# Side-chain substitutions in a minibinder against a Synechococcaceae N-acetyltransferase

Target N-acetyltransferase, possibly a single domain: MLAGSQAVVSAWSGARLVGFGRASSDGVFRAVLWDVVVAEDQQGQGLGRRIVEALITSPTLERVERVYLMTTNSSGFYRQLGFQQVRSQQLMLRSQDDGRDTEAETSHGVSDEMN

Starting 84-residue minibinder: SNLSISELKLMLLQYKAAKKYIKKNGLPKKIKGDLIIFMGDIDKNGNATAWMLIAPENMSKEEMIKMIEKIIKALEKEIKKLQQ

The two are predicted to dock like this:
């Protein structure tokens, strides 16, 4: 394998991709939501909630004990979906690139989602 | 799309599986508009399953299959573009 089980959701308006979400899981204990995004013209219509709910209820994630994510400014959205900030733990990063081409490190977690 | 090549390849695999699913099972819950939502799981061995969660209210099974084929072609084109 492969790095483990994954769940992927995509949403289309015609042939245009307007929503996407991905999660990875060890199948039992932990899962992480990655890359949940909704196109700007589709925000405010519940698509983000549909994507996250589809991921959480998928066969890949439905039995894991905990689902994590990292978000920059969508905490209110995720709180409404039952997520809460974990205050007793800290995010730690180790870069495998020794050159520190860490130019402006990008987000390594869930993309911002407005609805 | 700002998706990686790996993500696009996962979607391509899922849409090919979704086409097979719809041919066998027909369309799922329908809603107004043209929104289509697919879900797919990929296990440890790389085996993919996919199904459609939402379909447009006014689209037939045959029209949906043609739309999926267009999506597959769009994904293949984007993957080629990113591989240059």
């Amino acid at each position: 394998m492969l790095a483990g089980s994954q769940a992927v959701v995509s949403a289309w308006s015609g042939a245009r991709l307007v929503g996407f979400g991905r999660a990875s899981s060890d199948g039992v204990f932990r899962a992480v939501l990655w890359d949940v995004v909704v196109a700007e013209d589709q925000q405010g219509q519940g698509l983000g909630r549909r994507i996250v709910e589809a991921l959480i209820t998928s066969p890949t994630l439905e039995r894991v004990e905990r689902v994590y994510l990292m978000t920059t400014n969508s905490s209110g959205f995720y709180r409404q979906l039952g997520f809460q900030q974990v205050r007793s733990q800290q995010l730690m990063l180790r870069s495998q690139d020794d050159g520190r081409d860490t130019e402006a490190e990008t987000s390594h977690g869930v993309s911002d989602e407005m609805n | 799309s700002n998706l990686s090549i790996s993500e696009l390849k996962l979607m391509l695999l899922q849409y090919k599986a979704a086409k097979k699913y719809i041919k066998k099972n027909g369309l799922p819950k329908k809603i107004k508009g043209d929104l289509i939502i697919f879900m797919g799981d990929i296990d440890k061995n790389g085996n993919a399953t996919a199904w459609m969660l939402i379909a447009p209210e006014n689209m037939s099974k045959e029209e949906m299959i043609k739309m999926i084929e267009k999506i597959i072609k769009a994904l293949e084109k984007e993957i080629k573009k990113l591989q240059q």

The site centered on the target strand from Q6 to S13, which paired with the binder's first strand. The binder's first helix lay over target V8, S10, W12, L17 and F20, with further contacts at R50, A54, P59 and T60. All structures and outcomes came from a prediction model and may not reflect real binding.

Each round modified the reference, meaning the best design so far. Substitutions name binder residues, and their contact partners are target residues.

## Round 1: L3F, G40A, A74K and Q83E

Loop residue L3 rested on F20, G40 paired with the V8 backbone, and A74 and Q83 had no stable contacts. Predicted binding was superior to that of the starting design, and all four substitutions were kept. F3 reached both L17 and F20, A40 preserved the pairing, K74 grazed A15 and E83 stayed clear. Wider hydrophobic coverage may have helped, but no substitution was tested alone.

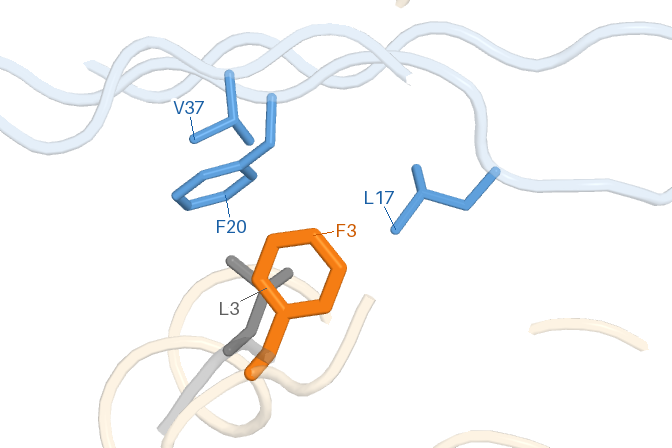
L3F with target L17, F20 and V37; close-ups show the old side chain in gray, the new one in orange and target residues in blue. Each close-up shows one of several predicted models, with close polar atoms joined by dashes; the discussion ignores those that don't recur across predictions.

## Round 2: D34N

Loop residue D34 hydrogen-bonded to S13 and the G14 backbone. The substitution helped predicted binding and was carried forward. N34 still lay against S13 and kept the backbone pairing with G14, but formed no new bond. A neutral amide may be easier to shield from water than a carboxylate.

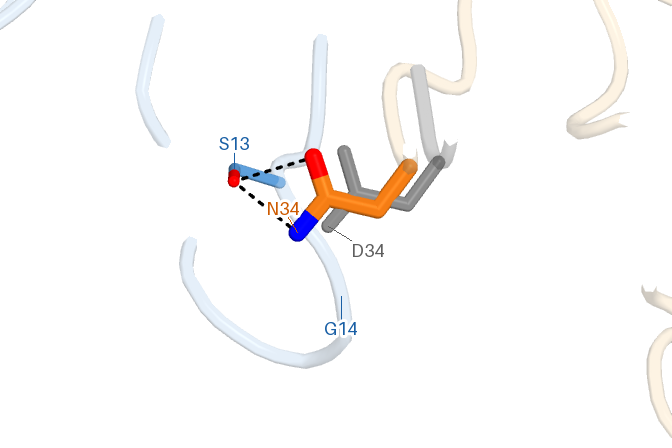
D34N beside target S13 and G14.

## Round 3: F38Y

F38, in the first strand, paired with the S10 backbone and leaned on W12. The variant showed reduced predicted binding. Y38 kept both interactions, so the contacts did not explain the decline.

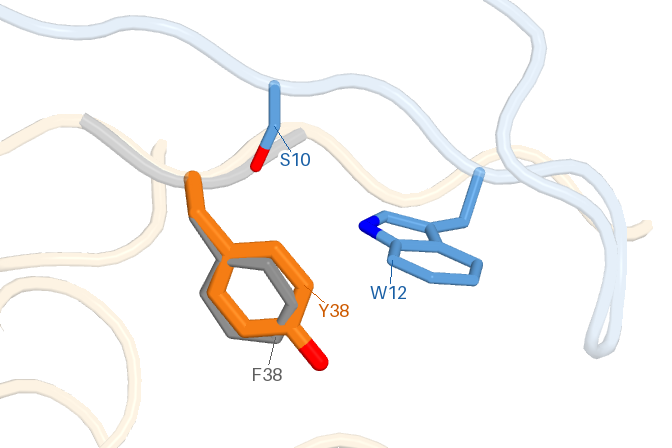
F38Y with target S10 and W12.

## Round 4: F3W, D41H, I42S and M67F

F3 covered L17 and F20, D41 met P59 and T60, I42 paired with Q6, and M67 brushed G14. The variant was modelled to bind far less favorably than the reference. No reliable complex emerged, and the failure could not be assigned to any one substitution.

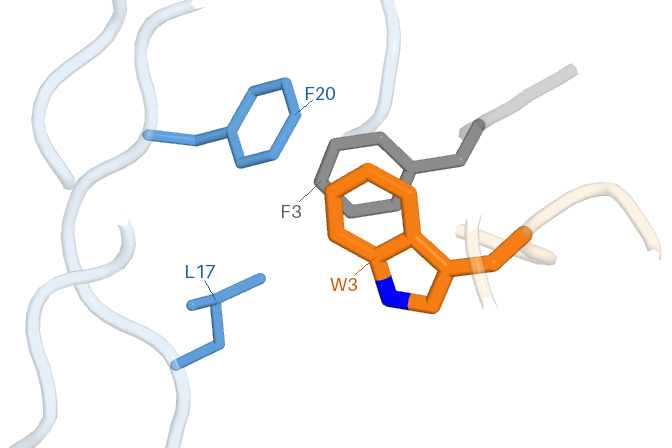
F3W with target L17 and F20.

## Round 5: N34H

N34 sat against S13 and paired with G14. Swapping in histidine left a weaker predicted binder. H34 kept the backbone bond but left S13, suggesting that the ring fitted this turn less well than the small amide.

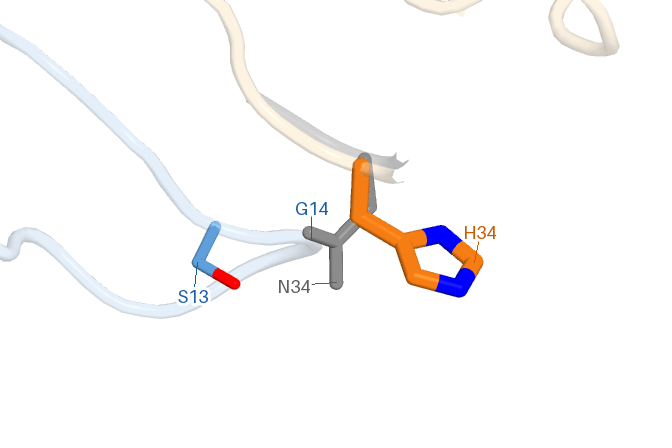
N34H beside target S13 and G14.

## Round 6: L35F

L35, just before the first strand, contacted L47 on a target helix. The predicted result was a large loss. F35 touched S13, V18 and Q42 instead, perhaps because the ring could not fit where leucine had.

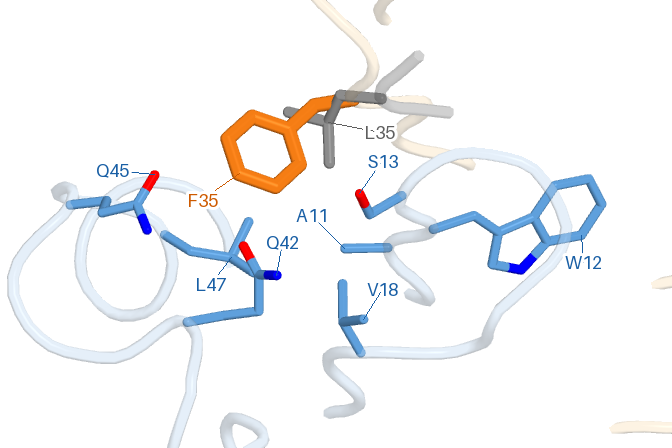
L35F among target A11, W12, S13, V18, Q42, Q45 and L47.

## Round 7: M11F

M11, in the first helix, packed against F20. The variant's computed binding was inferior to the reference's. F11 reached L17 as well as F20, so the extra contact did not pay off; flexible methionine may adapt better to this surface.

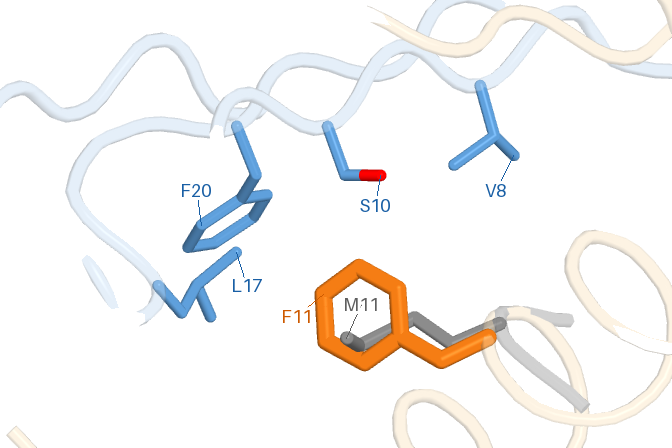
M11F with target V8, S10, L17 and F20.

## Round 8: D41Q

Strand residue D41 lay against P59 and hydrogen-bonded to T60. The substitution hurt predicted binding severely. Q41 kept a bond to T60 but left P59, and binder I54 lost R50. The longer, uncharged side chain probably matched this target loop poorly.

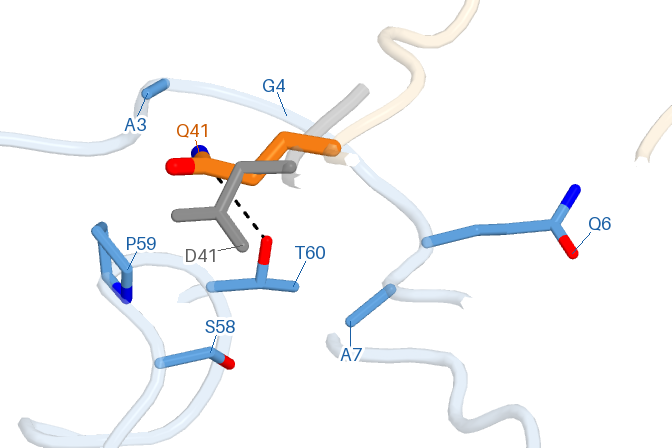
D41Q near target Q6, A7, S58, P59 and T60.

## Round 9: F3M

F3 spanned L17 and F20. The variant showed lower predicted binding. M3 touched only F20, and binder F38 lost W12, suggesting that methionine seated this part of the binder less well.

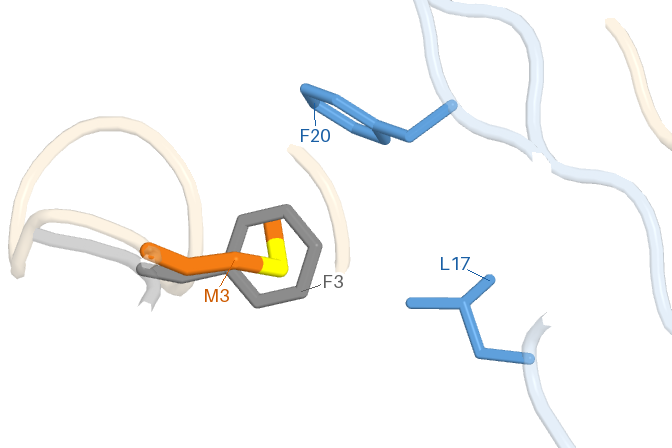
F3M with target L17 and F20.

## Round 10: D41L

D41 engaged both P59 and T60. In the modelled complex, the leucine variant bound less favorably than the reference. L41 packed against A7 and P59 but could not hydrogen-bond to T60, and binder W51 lost P59. Glutamine and leucine had each kept only one of aspartate's roles, implying that both mattered.

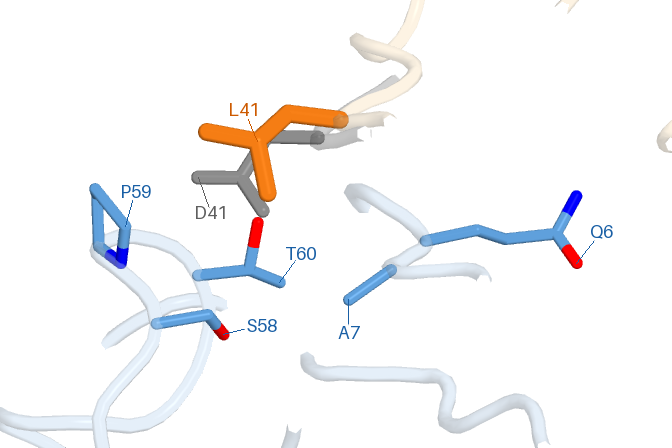
D41L near target Q6, A7, S58, P59 and T60.

## Round 11: D43L

D43, at the end of the first strand, only skimmed G4 and S5. Leucine left a much weaker predicted binder. No dependable pose was obtained, and the slight original contacts did not explain so large an effect.

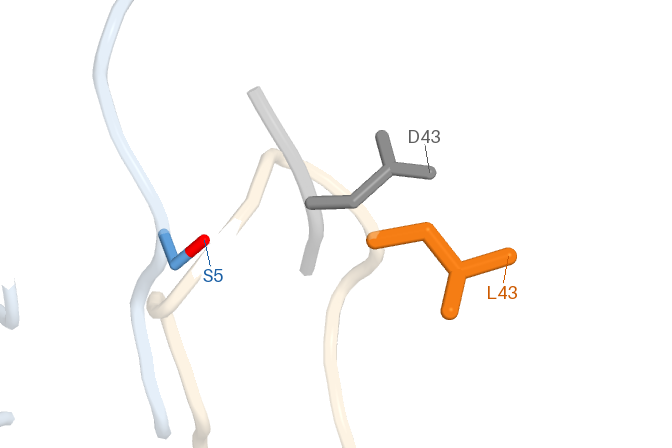
D43L near target S5, with the variant laid onto the earlier design's pose.

## Round 12: Y15L

Y15, in the first helix, hydrogen-bonded to S10 and W12 and packed against W12. The predicted result was a gain, and the variant became the reference. L15 kept only the W12 packing, while binder E7, M67 and I71 gained contacts with F20, G14 and A15, respectively. The smaller side chain may have let both helices settle closer, outweighing the lost bonds.

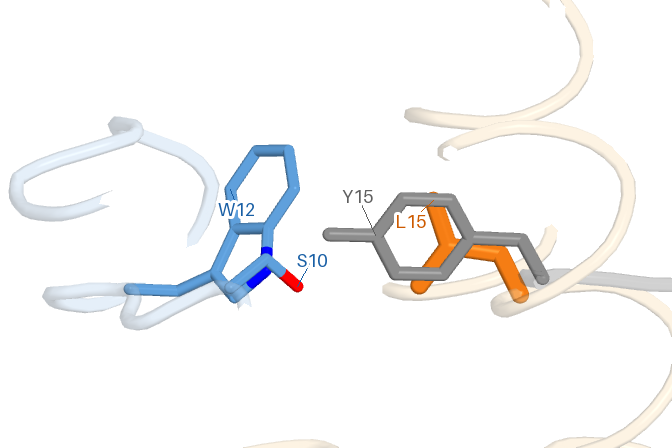
Y15L with target S10 and W12.

## Round 13: I31G, N34G, A40V and G46S

I31 grazed R50, N34 now hydrogen-bonded to S13, A40 paired with V8, and G46 brushed L2. Predicted binding was far inferior to the reference's. Positions 31, 34 and 40 lost stable contact, and S46 just reached T60. The lost pairing suggested a displaced strand, though no single cause was isolated.

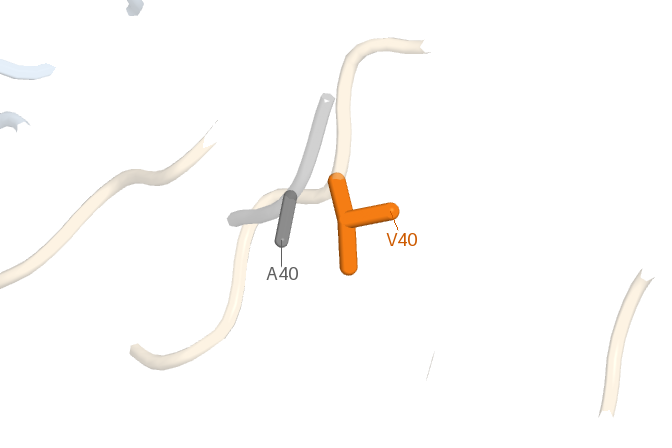
A40V, with the old binder laid onto the new pose and no target residue close enough to draw.

## Round 14: L10K

L10, in the first helix, rested on Q6 and V8. The substitution was neutral for predicted binding and was not kept. K10 made the same contacts, plausibly through its hydrocarbon stem, with its charge left in water.

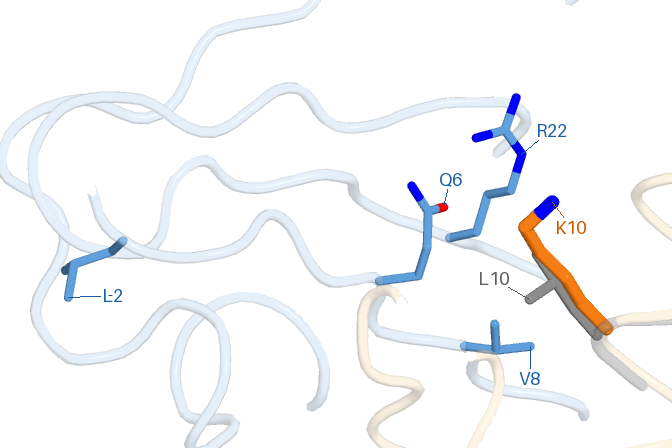
L10K with target L2, Q6, V8 and R22.

## Round 15: F3P, I36V, M64E and M67H

F3 covered L17 and F20, I36 paired with and packed against W12, M64 had no stable contact, and M67 lay on G14 and A15. The variant showed essentially unchanged predicted binding and was set aside. P3 only grazed L17, V36 kept just the backbone bond, E64 stayed clear, and H67 hydrogen-bonded to the G14 backbone. Gains and losses may have cancelled, but a ring as large as phenylalanine's was evidently dispensable at position 3 in this combination.

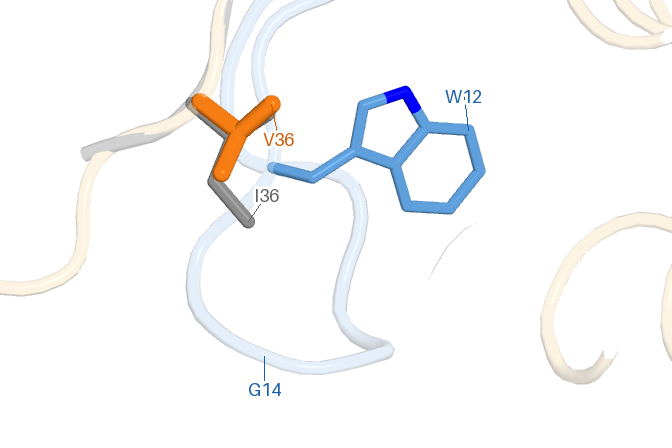
I36V with target W12 and G14.

## Round 16: I37V

Strand residue I37 packed against A11. The variant was modelled to bind about as favorably as the reference, which was retained. V37 still reached A11, suggesting that either branched side chain sufficed.

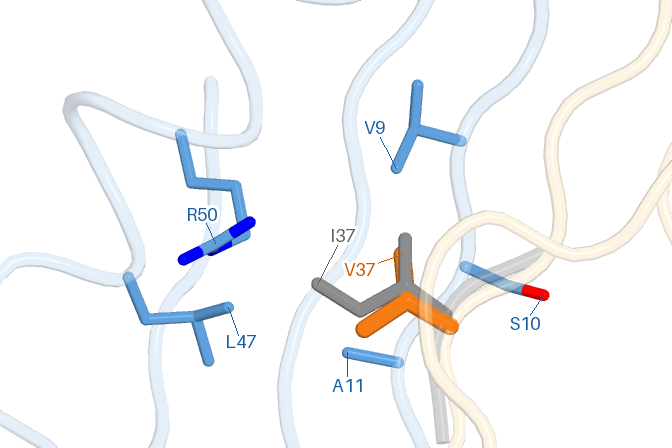
I37V with target V9, S10, A11, L47 and R50.

## Round 17: I42V

I42 paired with the Q6 backbone. Swapping in valine left an about equally good predicted binder, and the reference stood. V42 preserved the bond, as expected for a backbone interaction made by another strand-favoring residue.

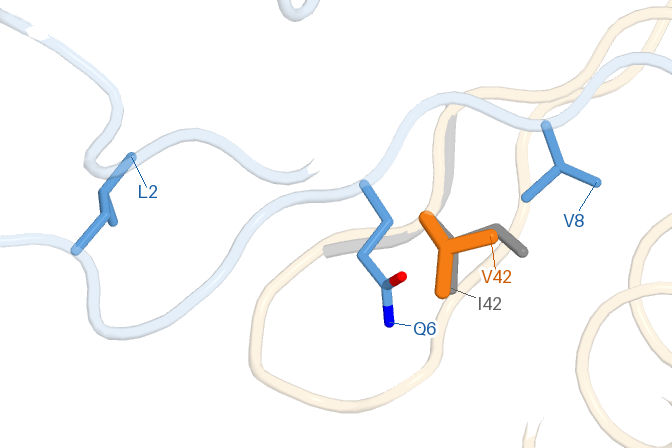
I42V near target L2, Q6 and V8.

## Round 18: L53P

L53, in the second strand, made marginal contact with A54. The predicted result was no clear change, and the substitution was not kept. P53 had no stable contact, and binder N34, M39 and I54 each lost one. The contacts did not explain why these losses, or proline in a strand, were tolerated.

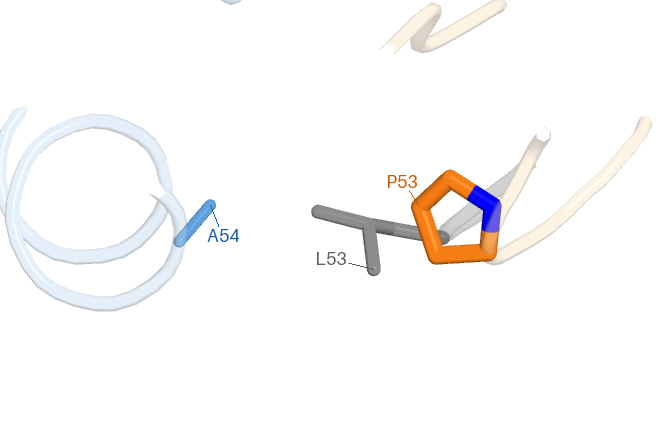
L53P near target A54.

## Overall best design

The round 12 design was best, carrying L3F, Y15L, D34N, G40A, A74K and Q83E. Its modelled interface was confident, and its predicted binding was far better than that of the starting design.

Final sequence: SNFSISELKLMLLQLKAAKKYIKKNGLPKKIKGNLIIFMADIDKNGNATAWMLIAPENMSKEEMIKMIEKIIKKLEKEIKKLEQ

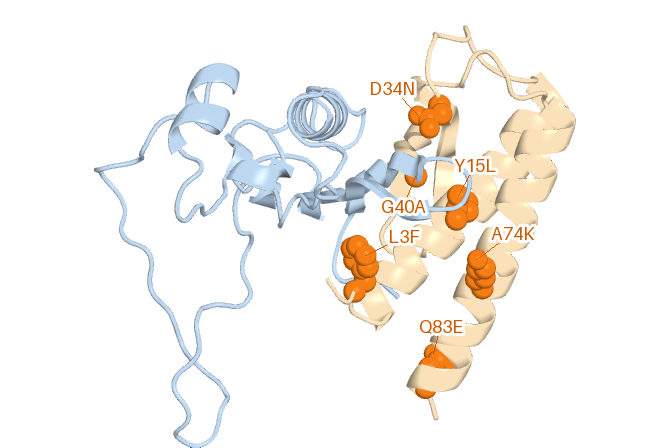
The final complex, with the target in pale blue, the binder in pale orange and side chains that differ from the start as orange spheres.

## What the predictions favored

The predictions favored an intact strand pairing, with binder positions 36, 38, 40 and 42 bonded to the target backbone at W12, S10, V8 and Q6. Hydrophobic side chains surrounded it: M39 over A7, V8, V9 and A54, isoleucine or valine at 37 over A11, and L15, I36, F38 and I71 around W12. Leucine at 15 outperformed tyrosine despite forming fewer hydrogen bonds. At the L17 and F20 patch, phenylalanine was preferred to methionine at position 3, and the reverse held at 11.

Short polar side chains suited the strand's ends, with asparagine at 34 beside S13 and G14, aspartate at 41 against P59 and T60, and aspartate at 43. Positions 10, 42 and 53 tolerated the replacements tested. The predictions argued against larger rings at 11, 34 and 35, a hydroxyl on F38, glutamine or leucine at 41, and leucine at 43.